Biochemist: The target is a bacterial PadR family transcriptional regulator.

Target sequence: MPKGDFLGEFELFVLLALVHLGEDAYGVTIRQEIERRTDRAVAIGAVYATLARLQDKGLVRHAISEPQPIQGGRARKCFTLTPAGDRALAHTTGMLARMMHGWRPRTQPR

Starting nanobody: QVQLVESGGGSVQAGGSLRLSCAASGYTYDIHSMGWFRQAPGKEREGVAALLSIPGKTYYADSVKGRFTVSLDNAKNTVYLQMNSLKPEDTALYYCAAGGSISRPPVEPDDVDYWGQGTQVTVSA

Predicted structure:
Amino acid sequence: MPKGDFLGEFELFVLLALVHLGEDAYGVTIRQEIERRTDRAVAIGAVYATLARLQDKGLVRHAISEPQPIQGGRARKCFTLTPAGDRALAHTTGMLARMMHGWRPRTQPR
Amino acid sequence: QVQLVESGGGSVQAGGSLRLSCAASGYTYDIHSMGWFRQAPGKEREGVAALLSIPGKTYYADSVKGRFTVSLDNAKNTVYLQMNSLKPEDTALYYCAAGGSISRPPVEPDDVDYWGQGTQVTVSA
């Protein structure tokens, strides 16, 4: 297990998008899901570069989708979490929940 | 060190309704999914309903679709199972289940990290 291999912010967004999208997770839909949820402009090249890094880390894998989910008739490369990706995402979101414990929108300390 | 405490079981006539509750306490930060299993006498424990923490992701066994509704109160770490139009074949010991997977709901026993003690539901004809 590589040390210092923490999820970057955009890697986290991509992994969370995979969870929201399920079997519909393609580069374009991942981009759209992140943009919709964050109001952040996202380049499709950044999504694919990030997916490649996540795949190199063993956190995502790709598979050929069912034929013709999109006009044109070609199977598309969809992306899913590996078991390692699931664990890394669950770990990071758990840490975020702990850091946000007691936090309020007005940032009022207790 | 997660504790799951079920409540709401009991006896009801066919066609009736019950609402089960399961409160999670302890170290709940790593819980990302919750659900319900049941085990009738002489049968294997089976998944009934589950949800992921991400809104809109719920899962149901075919035998309960349209009759049972699972829901989560995030503020209380409490999952509910609303059971309507109950049938005698719904009679079973119902278990609360929780899992740490963020993308896979606890629909098989091997996906479950924490179990409750179970609460009995008995549906008479």

Structural biologist: All structures here, and all verdicts on whether binding improves, worsens or holds, are computed rather than measured.

Biochemist: Numbering sequentially along each chain, the first round mutates the nanobody with P55T+G100R. Pro55 in CDR2 has no steady contact, and Gly100 in CDR3 only grazes target Ala90. What happens?

Structural biologist: Predicted affinity rises, making this the incumbent. Thr55 packs against target Val19 and His20, displacing the nanobody's Ile54 from them, while Arg100 still only grazes Ala90. The new packing may help, but neither mutation is tested alone.

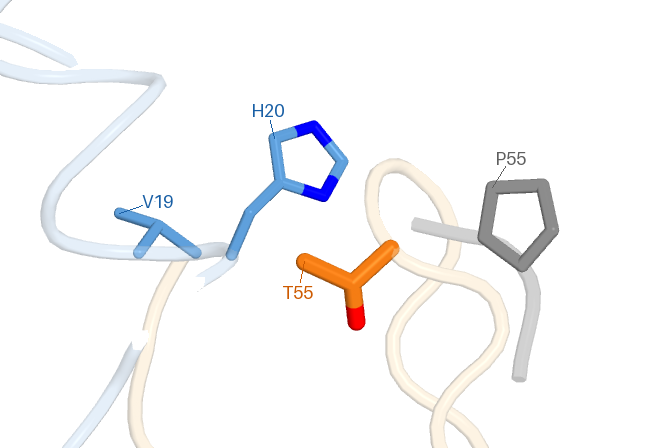
P55T near target Val19 and His20, with the old side chain gray, the new one orange and target residues blue. Here and below, any dashes link polar atoms that lie close in one sampled model; the description keeps to bonds found in a majority of the models.

Biochemist: Next is R100W+S103L. Arg100 skims target Ala90, and Ser103 in CDR3 hydrogen-bonds to target Asp86 through both backbone and side chain.

Structural biologist: The pair underperforms the incumbent in silico, with no reliable pose. Leucine lacks serine's hydroxyl, a plausible cost, though the bulky tryptophan could also matter.

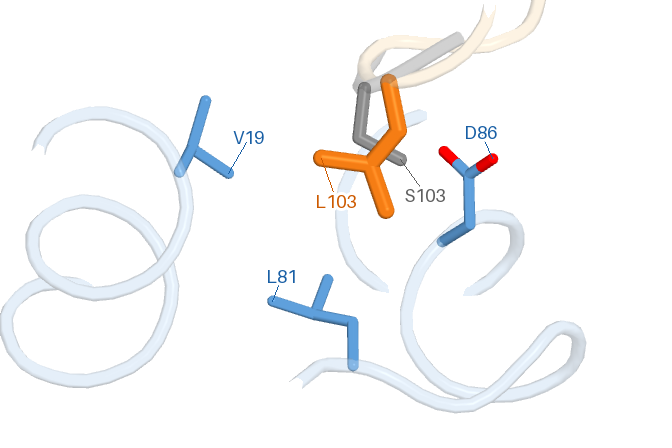
S103L beside target Val19, Leu81 and Asp86.

Biochemist: What about Y27M+Y29K+S103G? In CDR1, Tyr27 packs on and hydrogen-bonds to target Arg98, while Tyr29 lies against target Ala97, Arg98 and His101, hydrogen-bonding to the histidine. Ser103 bonds to Asp86.

Structural biologist: Predicted affinity falls steeply, and the placement is uncertain. Aromatic packing and hydrogen-bonding groups disappear together, so the blame cannot be divided.

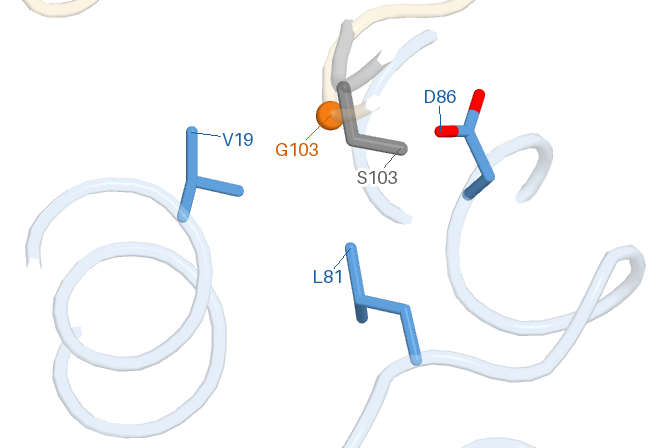
S103G with target Val19, Leu81 and Asp86.

Biochemist: S101G+S103D replaces both CDR3 serines that hydrogen-bond to target Asp86.

Structural biologist: That gives a far poorer predicted binder, without a dependable pose. Glycine has no hydroxyl to offer, and an aspartate would probably repel Asp86.

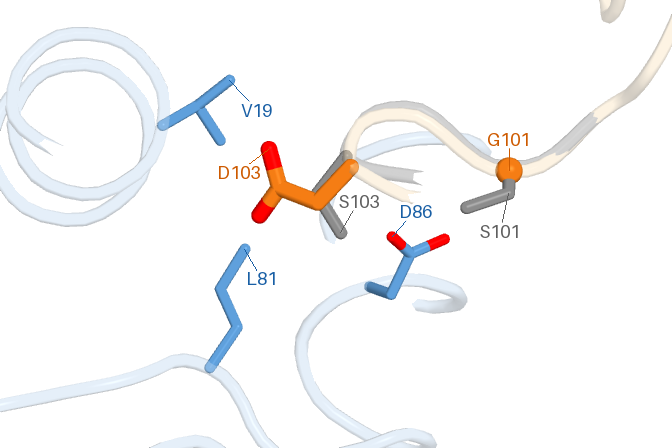
S101G+S103D laid onto the earlier pose, near target Val19, Leu81 and Asp86.

Biochemist: And P106I? Pro106, in CDR3, has no lasting contact with the target.

Structural biologist: It outperforms the incumbent in silico and replaces it. Ile106 makes no steady contact either. Elsewhere, Ser103 gains packing on target Val19, while Tyr27 and His32 lose theirs on target Arg98 and Ala90. These shifts don't clearly explain the gain; removing proline may let the loop settle differently.

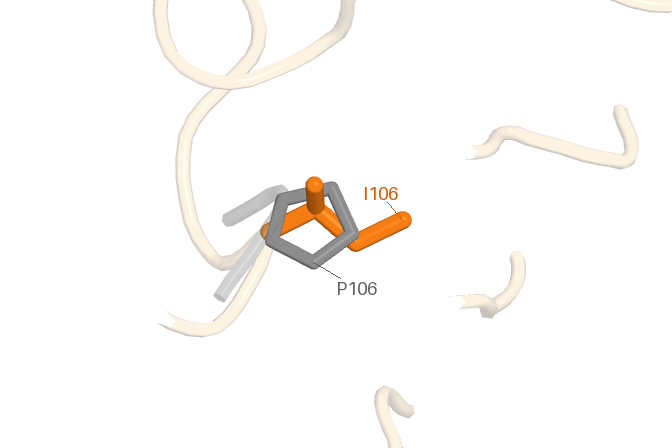
P106I, with no target residue close enough to draw.

Biochemist: Then comes I54R in CDR2, where Ile54 now rests on target Leu16 and Val19.

Structural biologist: The predicted effect is strongly negative, and no convincing pose emerges. A long, charged side chain presumably suits this hydrophobic patch poorly.

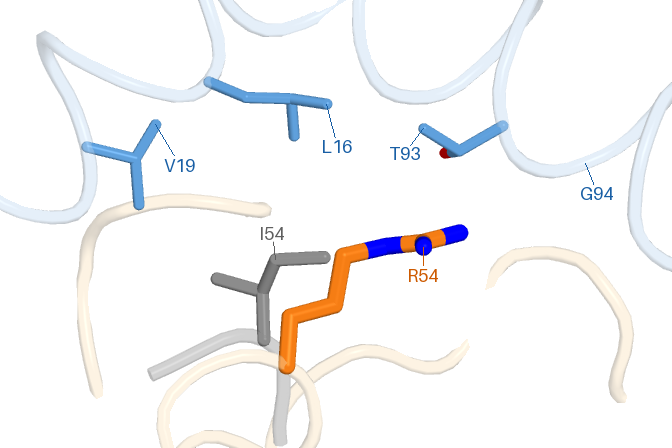
I54R laid onto the earlier pose, among target Leu16, Val19, Thr93 and Gly94.

Biochemist: How about Y29M+H32Y+S103G? Tyr29 packs on target Ala97 and Arg98, His32 in CDR1 brushes target Ala90 and Thr93, and Ser103 touches Val19 and bonds to Asp86.

Structural biologist: It underperforms badly in silico and cannot be placed confidently. Losing the Tyr29 ring or the Ser103 hydroxyl could be responsible, so we learn little about tyrosine at 32.

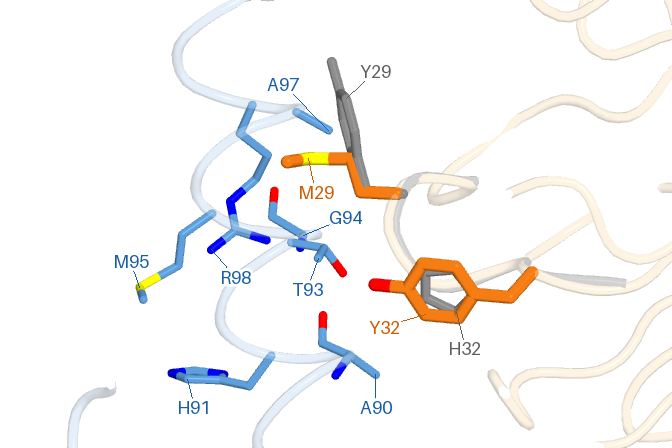
Y29M+H32Y laid onto the earlier pose, along the target stretch from Ala90 to Arg98.

Biochemist: Now H32I+T55N+S101Y. His32 grazes target Ala90 and Thr93, Thr55 packs on target Val19 and His20, and Ser101 bonds to Asp86.

Structural biologist: Predicted affinity drops sharply, with no trustworthy pose. Tyrosine may be too large to bond where serine does, but the other mutations cloud that reading.

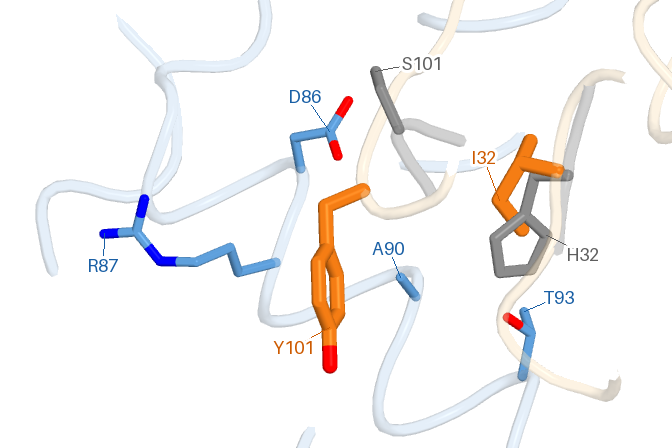
H32I+S101Y laid onto the earlier pose, near target Asp86, Arg87, Ala90 and Thr93.

Biochemist: Y29L+S103R swaps the ring on target Ala97 and Arg98, and the serine touching target Val19 and Asp86.

Structural biologist: This is a much poorer predicted binder, and its pose is unresolved. Arginine could in principle pair with Asp86, but may be too long for the serine's place.

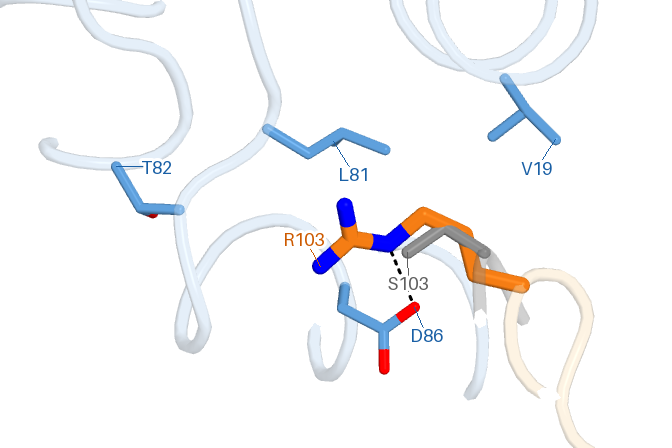
S103R near target Val19, Leu81, Thr82 and Asp86.

Biochemist: What does H32F do, given that His32 hardly reaches target Ala90 and Thr93?

Structural biologist: The predicted effect is positive, so Phe32 joins the incumbent. It packs on both residues, although Ile54 loses target Leu16. A larger, nonpolar ring probably covers their methyl groups better than histidine does.

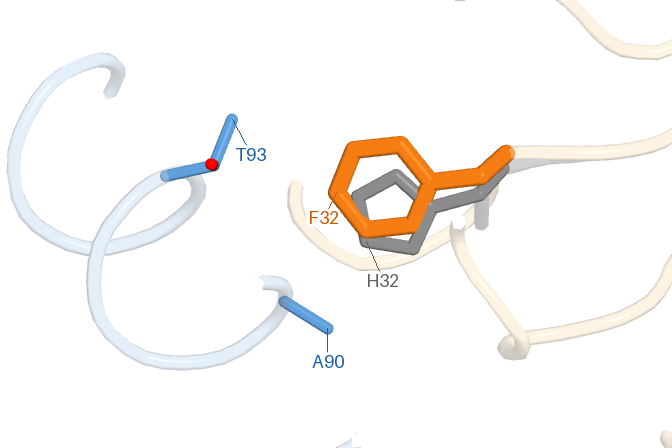
H32F beside target Ala90 and Thr93.

Biochemist: Next is Y29L alone, with Tyr29 lying against target Ala97 and Arg98.

Structural biologist: Predicted affinity falls. Leu29 keeps Arg98 but loses Ala97, and Phe32 slips off target Thr93. Leucine apparently cannot span this part of the helix as the flat ring does.

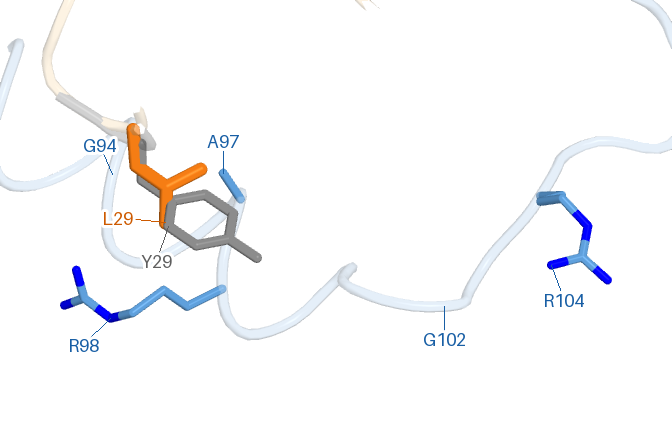
Y29L near target Gly94, Ala97, Arg98 and Arg104.

Biochemist: And Y29W+T55I? Tyr29 has those same partners, and Thr55 rests on target Val19.

Structural biologist: The combination underperforms in silico. Trp29 keeps Ala97 and Arg98 and adds target His101, while Ile55 touches Val19 and His20, but Ile54 loses Val19. Broader contact is no guarantee of improvement, and either mutation could be the cause.

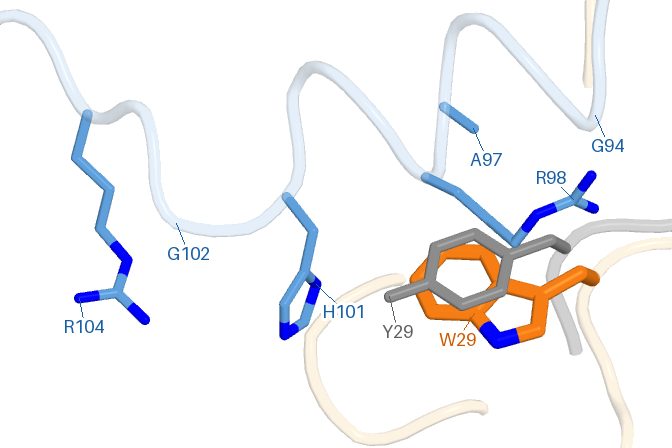
Y29W among target Gly94, Ala97, Arg98, His101 and Arg104.

Biochemist: Then Y27Q+D30Y+V107T. Tyr27 packs on target Arg98, while Asp30 in CDR1 and Val107 in CDR3 have no steady partners.

Structural biologist: This is a better predicted binder, and all three mutations carry forward. Tyr30 packs on target His91, Gly94 and Arg98 and hydrogen-bonds to the arginine, and Tyr29 regains target His101. Gln27 and Thr107 make no stable contact. Glycine's lack of a side chain likely lets the new ring lie close to the helix.

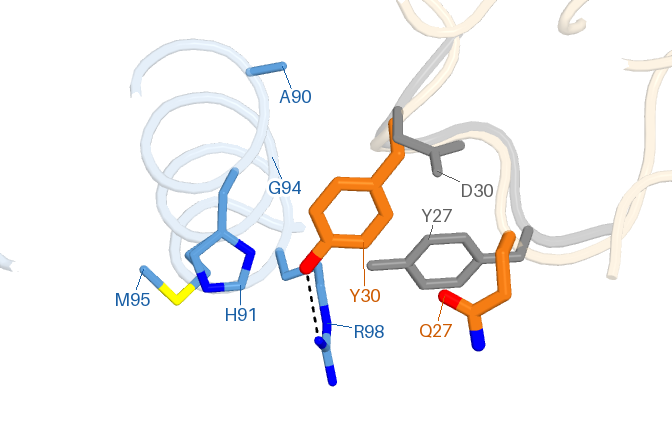
Y27Q+D30Y near target Ala90, His91, Gly94, Met95 and Arg98.

Biochemist: What of Y29Q+I54F+S103N? Tyr29 covers target Ala97, Arg98 and His101, bonding to the last; Ile54 touches target Val19; Ser103 bonds to Asp86.

Structural biologist: The predicted effect is heavily negative, leaving no credible pose. All three nanobody loops are disturbed at once, so no single cause stands out.

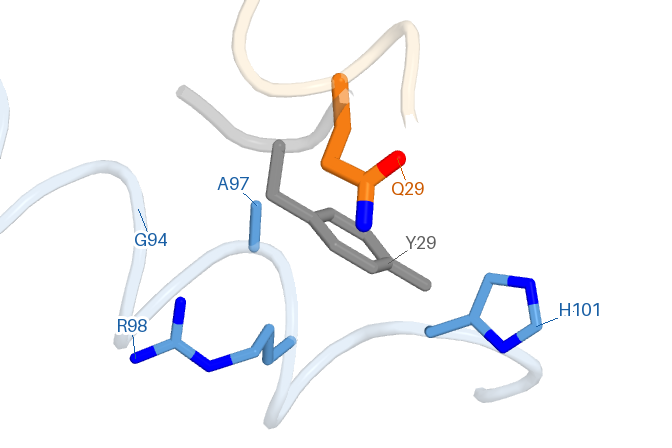
Y29Q with target Gly94, Ala97, Arg98 and His101.

Biochemist: Y30D restores the aspartate in place of the tyrosine on target His91, Gly94 and Arg98.

Structural biologist: Predicted affinity goes down. Asp30 finds no steady partner, despite the positive Arg98 nearby. This isolates a contribution from Tyr30, probably through its packing and hydrogen bond.

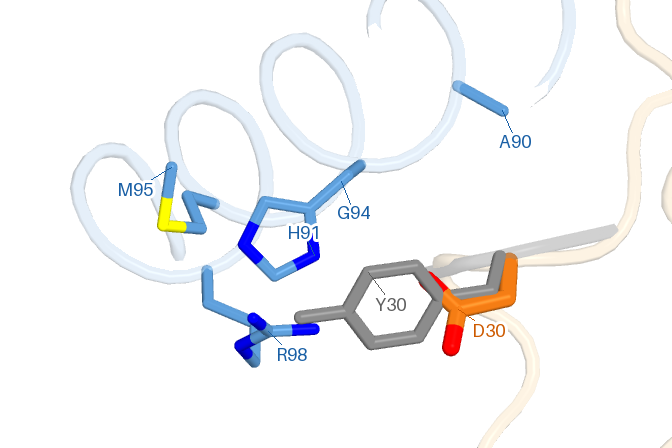
Y30D near target Ala90, His91, Gly94, Met95 and Arg98.

Biochemist: Consider Y29R+F32L+I54L. Tyr29 engages target Ala97, Arg98 and His101, Phe32 covers target Ala90 and Thr93, and Ile54 meets Val19.

Structural biologist: It underperforms by a wide margin in silico, and its position is unreliable. Stripping out both rings while adding positive charge near Arg98 may explain that.

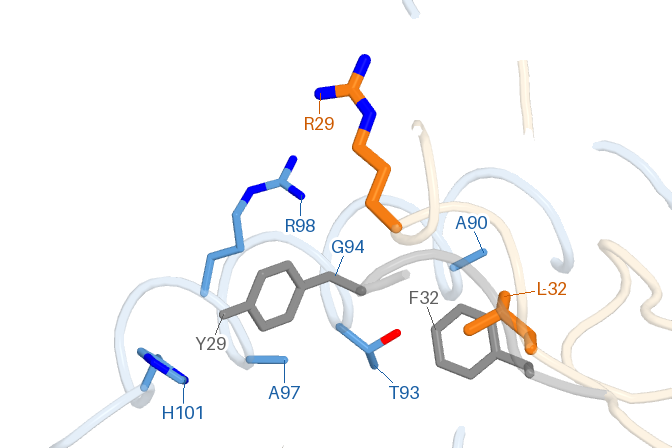
Y29R+F32L near target Ala90, Thr93, Gly94, Ala97, Arg98 and His101.

Biochemist: What about S101G by itself, at a serine that hydrogen-bonds to target Asp86?

Structural biologist: Predicted affinity plunges. Gly101 scarcely reaches Asp86, and Ser103's renewed packing on target Val19 doesn't compensate. The lost hydrogen bond is the likely reason, perhaps along with a looser loop.

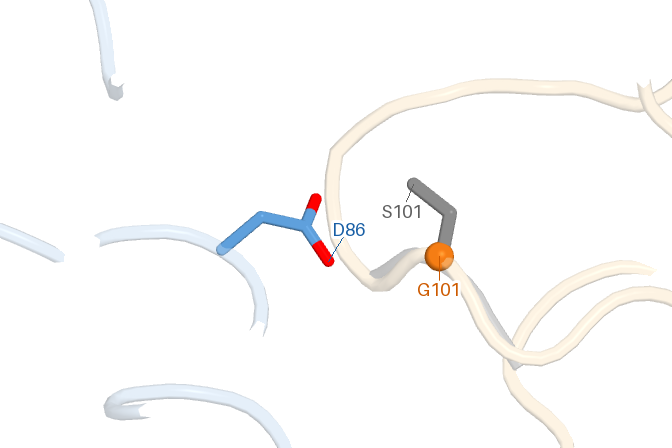
S101G beside target Asp86.

Biochemist: And Y29R alone, replacing the ring that packs on target Ala97, Arg98 and His101 and bonds to that histidine?

Structural biologist: The result is a far poorer predicted binder. Arg29 packs only on Arg98, putting like charges together, and Tyr30 loses its packing there, though Ser103 picks up target Val19. Repulsion probably compounds the loss of the ring.

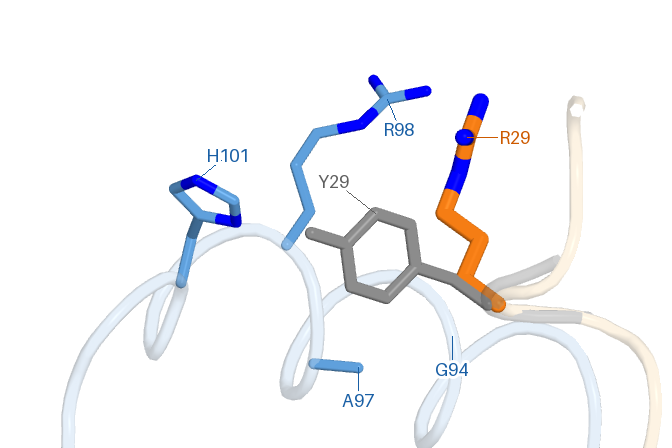
Y29R facing target Gly94, Ala97, Arg98 and His101.

Biochemist: S101Q puts a longer polar side chain where Ser101 bonds to target Asp86.

Structural biologist: The predicted effect is negative. Gln101 merely brushes Asp86, while Thr55 gains target His20 and Ile54 loses Val19. Neither glutamine nor glycine keeps the bond, suggesting that serine's short reach matters as well as its polarity.

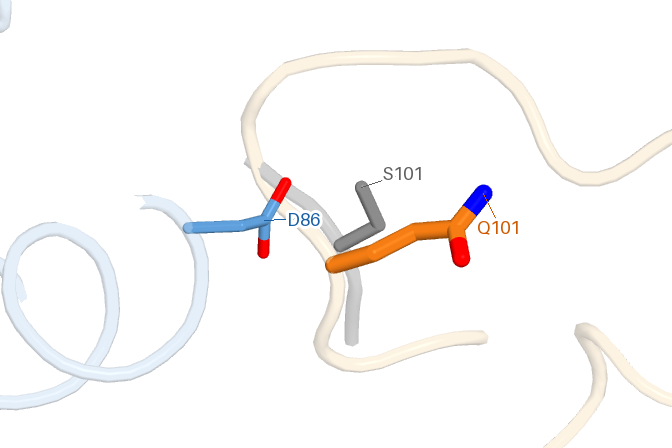
S101Q next to target Asp86.

Biochemist: Which design comes out best overall?

Structural biologist: The one carrying Y27Q+D30Y+H32F+P55T+G100R+P106I+V107T. It far outperforms the starting nanobody in silico, with a confidently predicted interface.

Final nanobody: QVQLVESGGGSVQAGGSLRLSCAASGQTYYIFSMGWFRQAPGKEREGVAALLSITGKTYYADSVKGRFTVSLDNAKNTVYLQMNSLKPEDTALYYCAAGRSISRPITEPDDVDYWGQGTQVTVSA

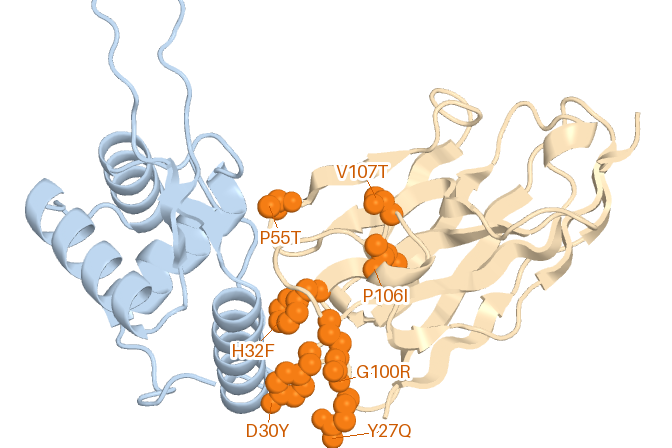
The final complex, with the target pale blue, the nanobody pale orange and side chains that differ from the start as orange spheres.

Biochemist: So what does this target want from a binder?

Structural biologist: The predictions favor aromatic CDR1 side chains along the target's helix: Tyr29 on Ala97, Arg98 and His101, Tyr30 on His91, Gly94 and Arg98, and Phe32 on Ala90 and Thr93.

In CDR3, they favor small hydroxyl side chains, Ser101 and Ser103, bonding to target Asp86, though Ser103 is only ever changed alongside other residues. Between them, the never-mutated Ile102 bonds to Asp86 through its backbone and packs on target Asp86, Leu89, Ala90 and Thr93. In CDR2, Ile54 and Thr55 cover target Val19, and away from the interface, isoleucine is preferred to proline at nanobody position 106.

They argue against arginine at nanobody positions 29 and 54, trading the rings at 29 and 30 for smaller side chains, and shortening or lengthening Ser101.